# Designing a minibinder against a Tlde1 domain

An alanine in a loop of the target, a Tlde1 domain-containing protein from Desulfovibrionales, draws contacts from several parts of the starting binder. That binder has 69 residues and meets the target with its N-terminal loop and three helices. Every structure and binding effect described here is predicted by computation rather than measured.

Target sequence: MPWHYNQRSGKIVGPGGEDYQGYSGRGVHKNEPRSEAIVDSGPIPRGTWRINPDHYDSATLGPFVLKLSPVGHSAHGRTHFRIHGDKAGALGTASKGCIVLSREVRKAIVRSGETTLEVR

Starting binder: RREFDLRKNSDPDALIRFLLEEVEEELPGGSREERRARIRSWLETMEKYQGPDLPDHLRQAYREAIARL

Modelled complex:
């Protein structure tokens, strides 16, 4: 059962059916499906993605970052998608298109063993 | 886009160099104060989510990068 992320609501649903709140995108383009092709501002594009469970601690994005790779699409040519945490001093402003989720949810993703993410 | 993974590289001199180079790339033509604030924001995020587990020598690398600006 894949993880499912909804662009407009920012909700992610796990294989067990539990949901969590996140966001993707910046400013007026945050959580706006019509902006998904806008580089560095729109939410993560719809489609199938692979979650790399080999997390890393980014000097600029914080700890426990998960890389995302598009599967079967080009993400409108947009690149470098991740799942990472929020910005400590300015909550809600950490994304230019990456999915922002709490560390607890990112750990749950890795523990689930599910590497498929469907964005819709 | 450049990455620095703290799990793979704990050399504070390498981290300082990365932070100074990355902030210049992200803020070309930015003021000294804007560059300092950006590095401070990166440190704040690490401190919030790592807390006391962030090694002192890595914490000091962020502060040293700020001081060099």
């Amino acid at each position: 059962m894949p993880w499912h992320y909804n662009q407009r609501s920012g909700k992610i649903v796990g294989p067990g059916g539990e949901d969590y709140q996140g966001y993707s995108g910046r400013g007026v383009h945050k959580n706006e499906p019509r902006s998904e092709a806008i580089v560095d501002s729109g939410p993560i594009p719809r489609g199938t993605w692979r979650i790399n469970p080999d997390h890393y601690d980014s000097a600029t994005l914080g700890p426990f970052v998960l890389k995302l790779s598009p599967v079967g699409h080009s993400a409108h040519g947009r690149t470098h998608f991740r799942i990472h945490g929020d910005k400590a001093g300015a909550l809600g402003t950490a994304s230019k298109g990456c999915i922002v989720l709490s560390r607890e949810v990112r750990k749950a993703i890795v523990r689930s063993g599910e590497t498929t993410l469907e964005v819709r | 886009r450049r990455e620095f993974d703290l799990r793979k590289n704990s050399d504070p001199d390498a981290l300082i160099r990365f932070l100074l180079e990355e902030v210049e790339e992200e803020l070309p033509g930015g003021s000294r104060e804007e560059r300092r604030a950006r590095i401070r924001s990166w440190l704040e995020t690490m401190e919030k989510y790592q807390g006391p587990d962030l090694p002192d020598h890595l914490r000091q690398a962020y502060r040293e990068a700020i001081a060099r600006l």

Mutations are always in the binder. Each mutant is built from and compared with the parent sequence, meaning the best design so far.

## The N-terminal loop and helix 2

What does Glu3Pro + Phe4Gly + Ser41Thr do to the starting binder?

Result: It ranks far worse and has no reliable modelled position on the target. In the parent, loop residue Glu3 hydrogen-bonds to target Tyr56 and pairs with Arg82, while Phe4 lies against target Ala59, their backbones hydrogen-bonded. Ser41 in helix 2 only grazes target Lys87. Proline removes the charge and glycine the ring, which may unsettle the loop.

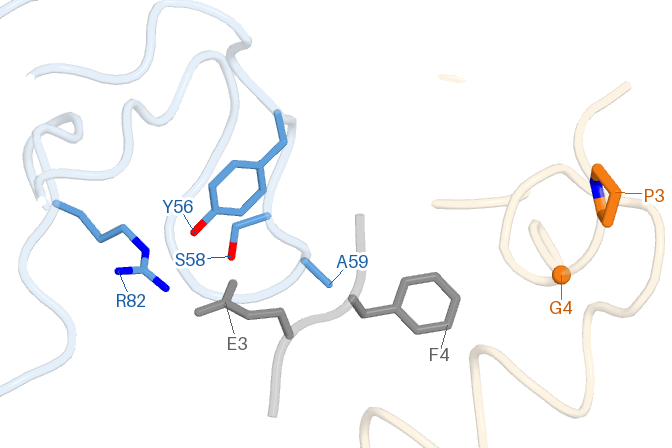
Glu3Pro + Phe4Gly overlaid on the parent pose near target Tyr56, Ala59 and Arg82, with old side chains gray, new ones orange and target residues blue. Only one of the repeated predictions is pictured each time, with dashes for its possible hydrogen bonds; a bond that most other predictions lack is treated as absent in the text.

How does Thr45Asp + Lys48Glu, in helix 2, fare?

Result: It ranks better and becomes the parent sequence. Asp45 keeps threonine's hydrogen bond to the backbone of target Ala88 and adds packing and a salt bridge with Lys87. Where Lys48 rests on target Ala88, Glu48 merely brushes Gly85, Ala88 and Arg106. Negative charge probably suits this basic patch, though neither mutation is tested alone.

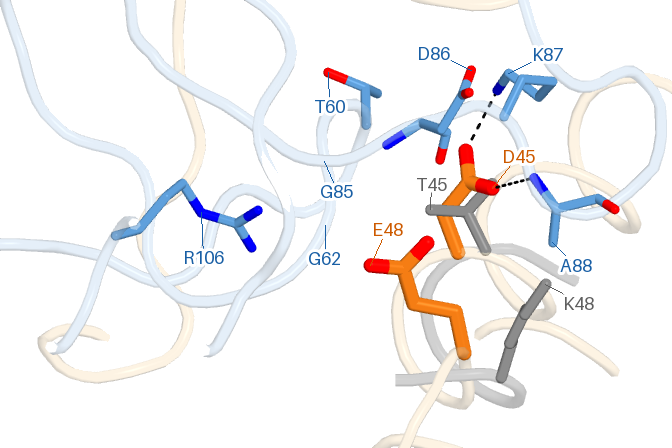
Thr45Asp + Lys48Glu with target Gly85, Lys87, Ala88 and Arg106.

What follows from Phe4Lys + Glu22Asn + Asp45Lys?

Result: The set is expected to hurt greatly, and no dependable complex emerges. Lys45 puts a positive charge where aspartate pairs with target Lys87, so repulsion is plausible. The binder also loses the Phe4 ring and alters Glu22, a helix 1 residue skimming target Thr60.

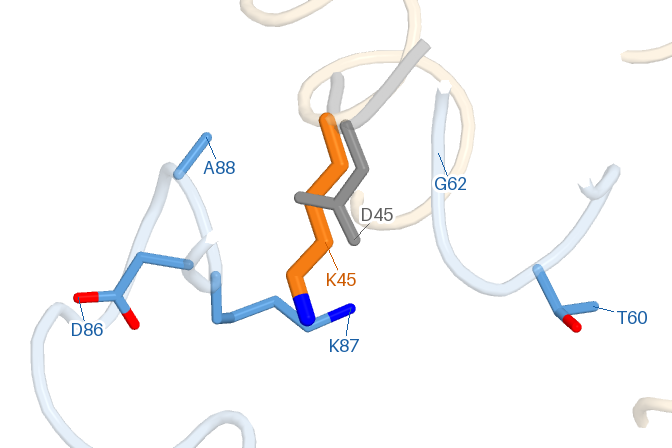
Asp45Lys overlaid on the parent pose near target Lys87 and Ala88.

How does Phe4Leu + Met46Leu compare?

Result: It ranks far worse, and its placement is uncertain. The parent's Phe4 covers target Ala59, and Met46 in helix 2 lies over Gly62 and Pro63. Leucine keeps both positions hydrophobic, so its branched shape may be the difficulty at one or both.

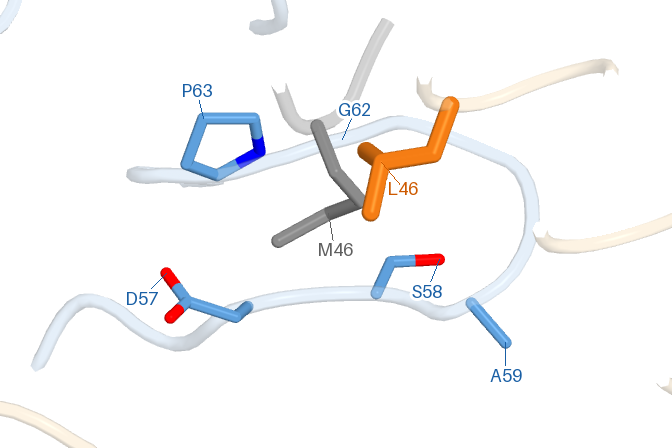
Met46Leu with target Ala59, Gly62 and Pro63.

What happens with Asp45Ala + Glu48Ser + Tyr49Pro, all in helix 2?

Result: This mutant is predicted to be strongly deleterious, with no clear binding mode. Alanine cannot form the salt bridge to target Lys87, and serine removes another negative charge. Proline replaces a tyrosine that now leans on target Ala88 and may also distort the helix.

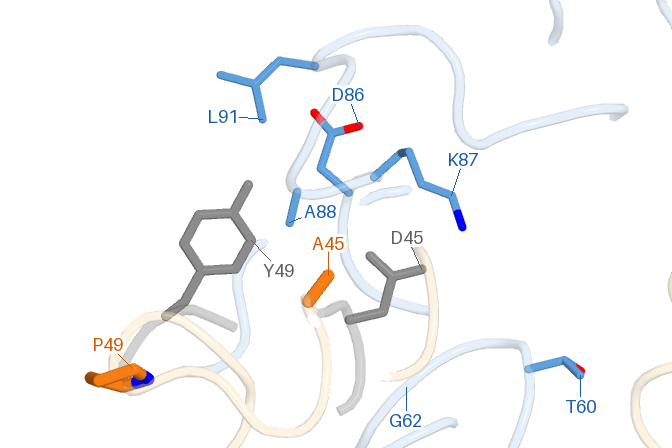
Asp45Ala + Tyr49Pro overlaid on the parent pose near target Lys87 and Ala88.

What is the effect of Asp5Phe + Leu6Ala + Asp45Glu?

Result: It ranks far worse and cannot be placed reliably. In the parent's loop, Asp5 touches target Tyr56 and hydrogen-bonds to the Asp57 backbone, while Leu6 contacts Ala59. Phenylalanine cannot make that bond, and alanine offers less packing surface. Glu45 keeps its charge, but its extra length may fit target Lys87 less well.

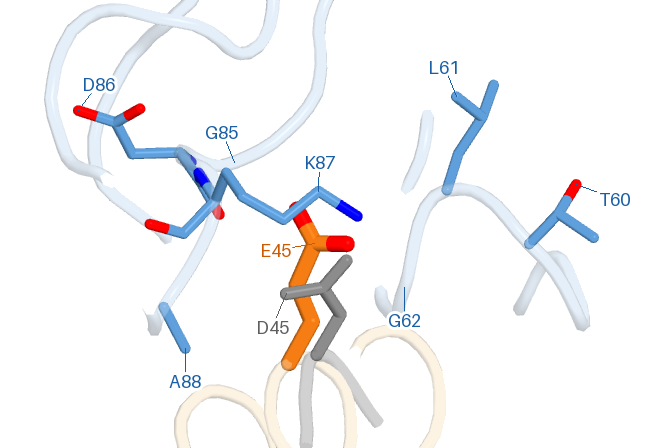
Asp45Glu overlaid on the parent pose near target Asp86, Lys87 and Ala88.

## The target loop from His55 to Ala59

How does Leu6Phe + Pro52Ser + Tyr62Ile rank?

Result: Far worse, with the complex left unresolved. The parent's Leu6 pairs backbone to backbone with target Asp57, and Tyr62 in helix 3 hydrogen-bonds to the backbone of target Ala59. An isoleucine side chain cannot supply that bond, and Phe6 may crowd the loop. Binder Pro52 has no stable target contact to lose.

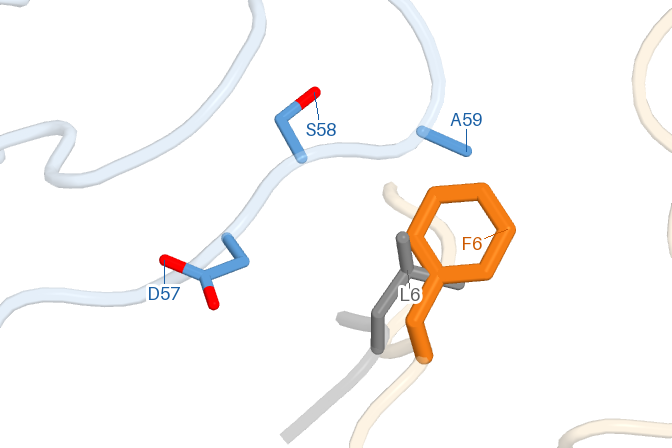
Leu6Phe overlaid on the parent pose near target Asp57, Ser58 and Ala59.

What about Leu6Ile + Tyr62Leu?

Result: The pair is expected to hurt badly and yields no trustworthy pose. Isoleucine branches close to the backbone that bonds to target Asp57, and Leu62 has no hydroxyl to offer target Ala59. Either could be responsible.

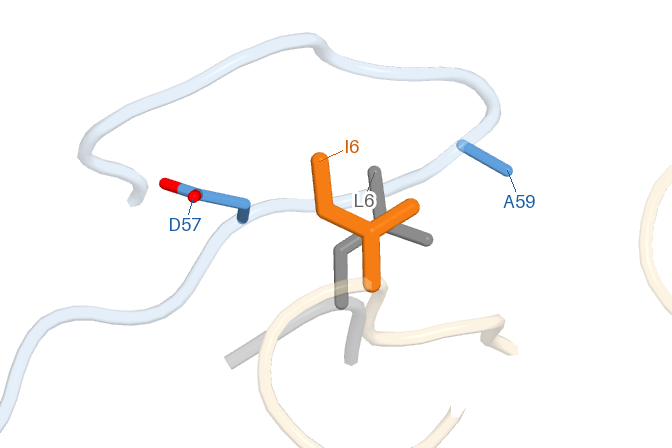
Leu6Ile with target Asp57 and Ala59.

What does Arg7His + Leu19Gly do?

Result: It ranks far worse, without a settled binding position. Binder Arg7 hydrogen-bonds to both backbone and side chain of target His55 and lies along Asp57, a reach histidine may lack. Leu19 hardly meets target Ala59, but glycine there could destabilize helix 1.

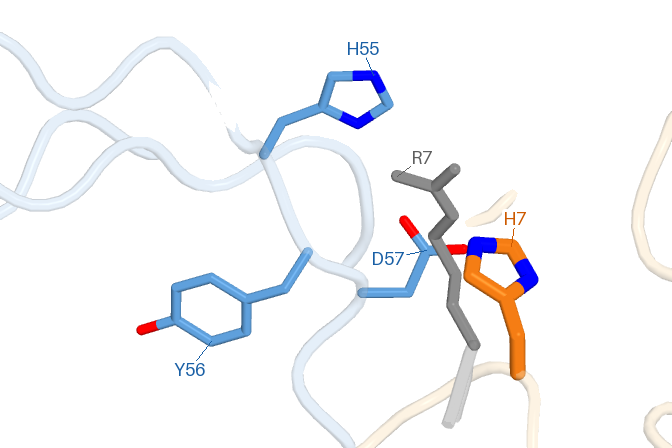
Arg7His overlaid on the parent pose near target His55, Tyr56 and Asp57.

How does Leu6Phe + Tyr62Phe fare?

Result: It is predicted to be strongly deleterious, and its pose is doubtful. Phe62 keeps the ring but lacks the hydroxyl, suggesting that the hydrogen bond to target Ala59 matters. Added bulk at binder position 6, also beside Ala59, is another possible cause.

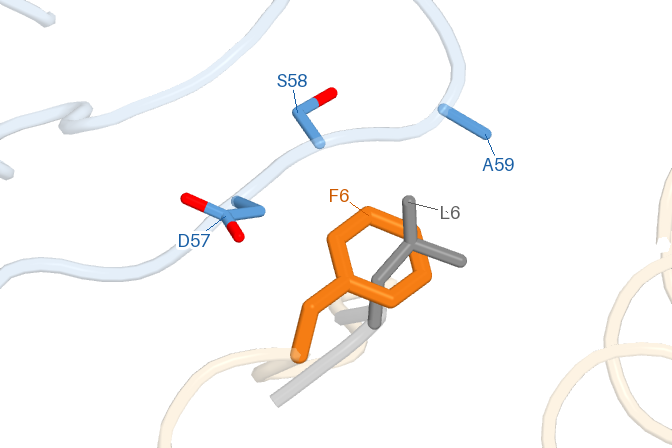
Leu6Phe with target Asp57, Ser58 and Ala59.

What comes of Phe4Tyr + Ser41Tyr + Pro52Tyr?

Result: The mutant is predicted to be roughly neutral, so the parent sequence stays. Tyr4 has only glancing contact with target Ala59, and Asp45 loses its hold on Lys87 and Ala88. In exchange, Tyr41 rests against target Lys87, and Tyr52 hydrogen-bonds to Asp57 and touches Pro63. Binder Lys8 also gains a salt bridge to target Asp54. The gains and losses appear to cancel.

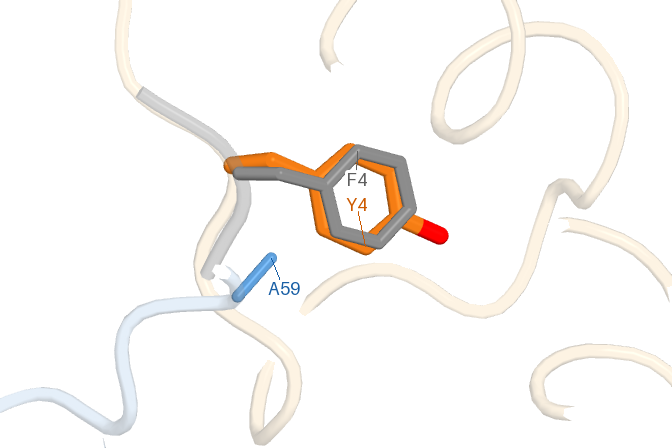
Phe4Tyr with target Ala59.

And what of Phe4Tyr + Tyr62Gln?

Result: This pair ranks far worse and gives no convincing complex. Both original residues contact target Ala59. Since the previous mutant tolerates Tyr4, suspicion falls on Gln62, which may be too short to reach the Ala59 backbone. That mutant's other tyrosines could, however, mask a cost of Tyr4.

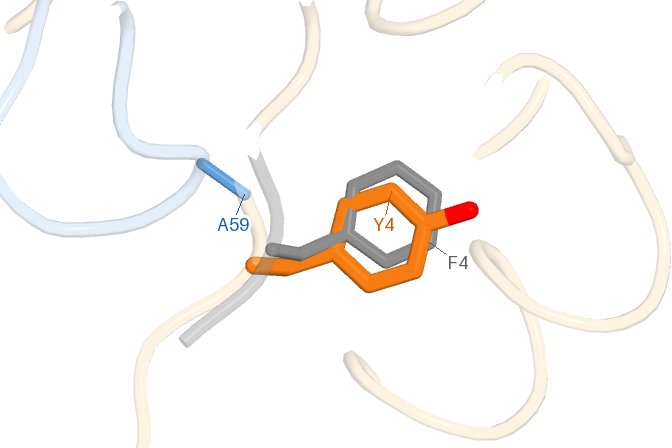
Phe4Tyr beside target Ala59.

## Helix 2 and the site's charged residues

What does Met46Gln + Tyr49Glu + Gln50Glu do in helix 2?

Result: It is predicted to be beneficial and becomes the parent sequence. Gln46 stays against target Gly62, gives up methionine's contact with Pro63 and hydrogen-bonds to the Ser58 backbone. Whereas Tyr49 leans on target Ala88, Glu49 meets Pro63, forms a salt bridge with Arg106 and bonds through its own backbone to Arg103.

Gln50 has no stable contact in the outgoing parent, but Glu50 touches target Pro63 and pairs with Arg103, despite lying near the like-charged Asp57. Matching the target's arginines plausibly outweighs that repulsion, though no single mutation can be credited.

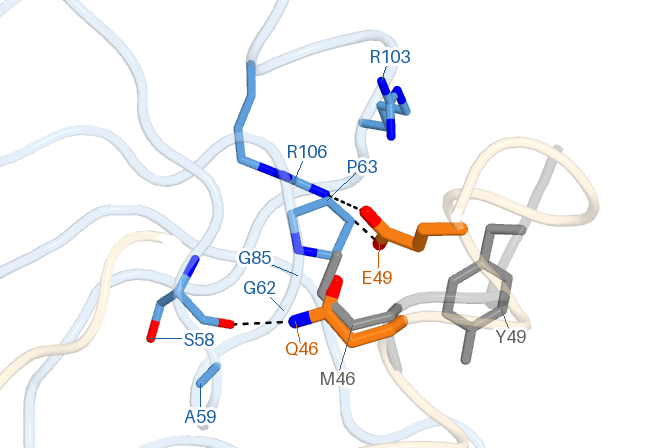
Met46Gln + Tyr49Glu with target Ser58, Pro63, Arg103 and Arg106.

How does Arg1Glu + Glu50Gln + Tyr62Arg compare?

Result: It ranks far worse, and its placement is unreliable. Binder Arg1 pairs with target Asp40 and rests on His80, so glutamate probably turns attraction into repulsion. Gln50 cannot form the salt bridge to target Arg103, and flexible Arg62 may not reproduce tyrosine's bond to Ala59.

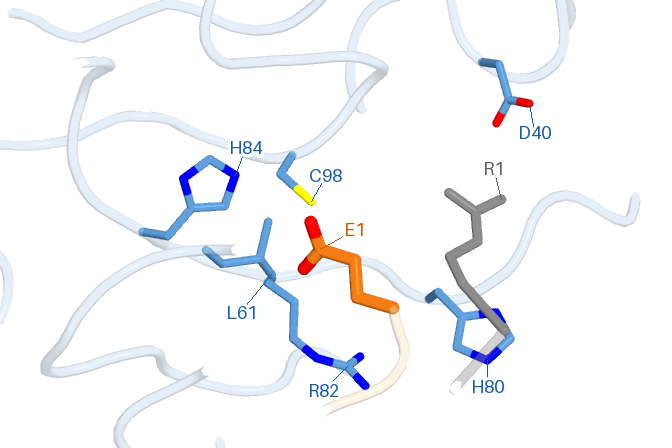
Arg1Glu overlaid on the parent pose near target Asp40, His80 and Arg82.

What happens with Phe4Lys + Arg7Asn + Glu50Gln?

Result: The combination is expected to hurt severely, leaving no well-defined complex. It removes the ring over target Ala59, shortens the side chain reaching His55 and neutralizes the partner of Arg103. Any of these could contribute.

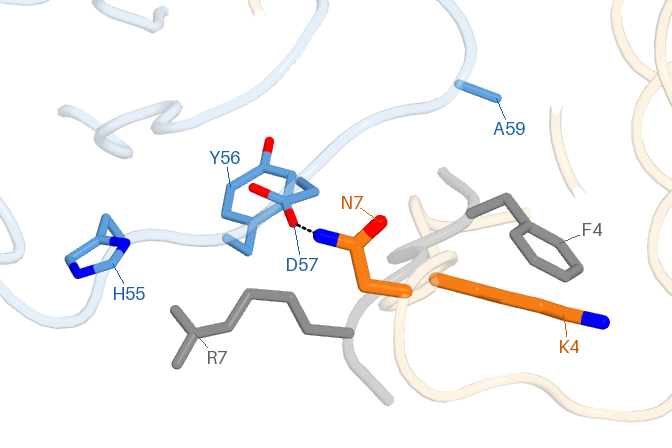
Phe4Lys + Arg7Asn with target His55, Asp57 and Ala59.

## The helices around target Ser58 and Ala59

What is the effect of Leu6Phe + Leu15Phe + Glu48Ile?

Result: The mutant ranks far worse and finds no credible pose. The parent's Leu6 sits against target Ala59 and Leu15 in helix 1 just reaches it, so larger rings may overfill that space. Isoleucine also removes the charge of Glu48, which now rests on target Ala88.

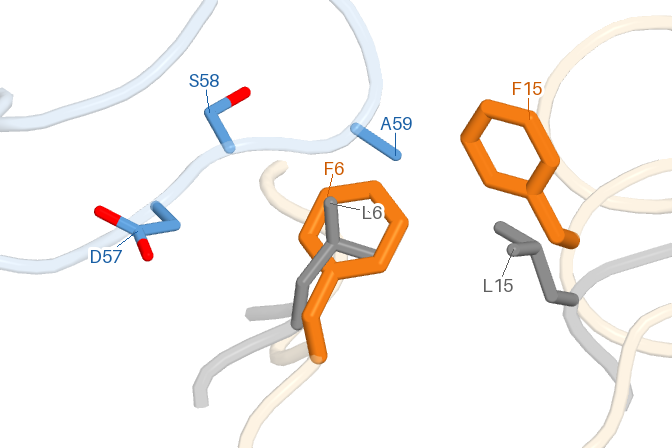
Leu6Phe + Leu15Phe overlaid on the parent pose near target Asp57, Ser58 and Ala59.

How does Leu15Glu + Leu19Val + Tyr62Ile fare?

Result: It is predicted to be strongly deleterious, with an uncertain binding mode. The two leucines have little or no target contact, so any cost there may arise in the binder's own fold. Ile62 again lacks the group that bonds to target Ala59.

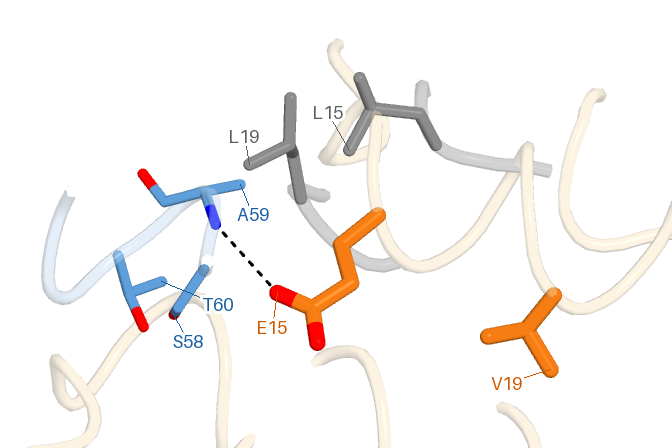
Leu15Glu + Leu19Val with target Ser58, Ala59 and Thr60.

What does Phe4Leu + Arg7Lys + Gln46Asp do?

Result: It ranks far worse, and no secure pose is found. Aspartate is shorter than glutamine and lacks its amide donor, so it probably loses the bond to the backbone of target Ser58. Lys7 keeps the charge but not arginine's branched donor group for target His55, and Leu4 takes the ring away from Ala59.

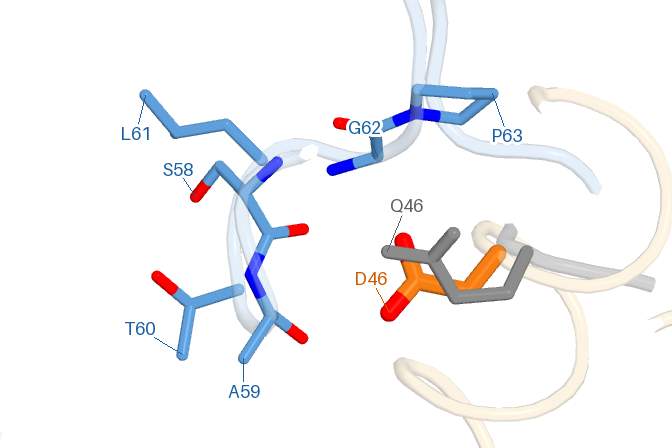
Gln46Asp overlaid on the parent pose near target Ser58, Gly62 and Pro63.

## The whole interface

The best design carries Thr45Asp + Met46Gln + Lys48Glu + Tyr49Glu + Gln50Glu. It ranks far better than the starting binder, and its interface is predicted with confidence.

Final binder: RREFDLRKNSDPDALIRFLLEEVEEELPGGSREERRARIRSWLEDQEEEEGPDLPDHLRQAYREAIARL

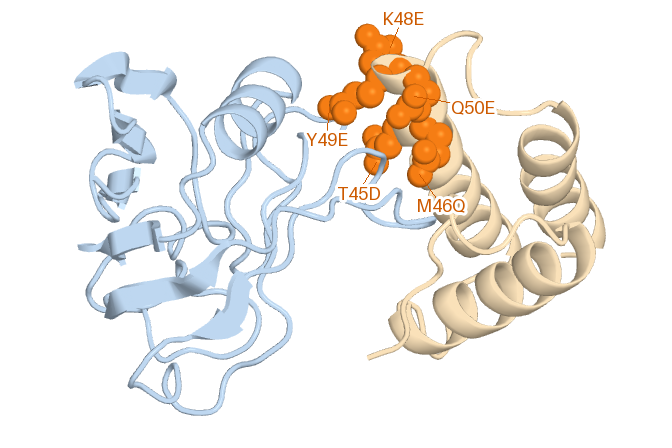
The final complex, with the target pale blue, the binder pale orange and side chains that differ from the start as orange spheres.

The predictions favor an acidic face on helix 2, with Asp45, Glu49 and Glu50 pairing with target Lys87, Arg106 and Arg103, respectively. Beside them, Glu48 rests on target Ala88, and the neutral amide of Gln46 reaches the Ser58 backbone.

They also favor keeping the N-terminal loop. Arginines at positions 1 and 7 engage target Asp40 and His55, acidic Glu3 and Asp5 lie against Tyr56, and the backbones of Phe4 and Leu6 bond to Ala59 and Asp57. The hydrophobic side chains of Phe4, Leu6, Phe18 and Trp42 cover target Ala59 and Thr60, while Tyr62 supplies a hydroxyl to the Ala59 backbone.

The predictions disfavor mutants that replace Tyr62, Leu6 or Arg7, reverse the charge of Arg1 or Asp45, or put proline or glycine into the contact loop or helices. Because every mutant combines several mutations, these preferences are firmer for the combinations than for any one position.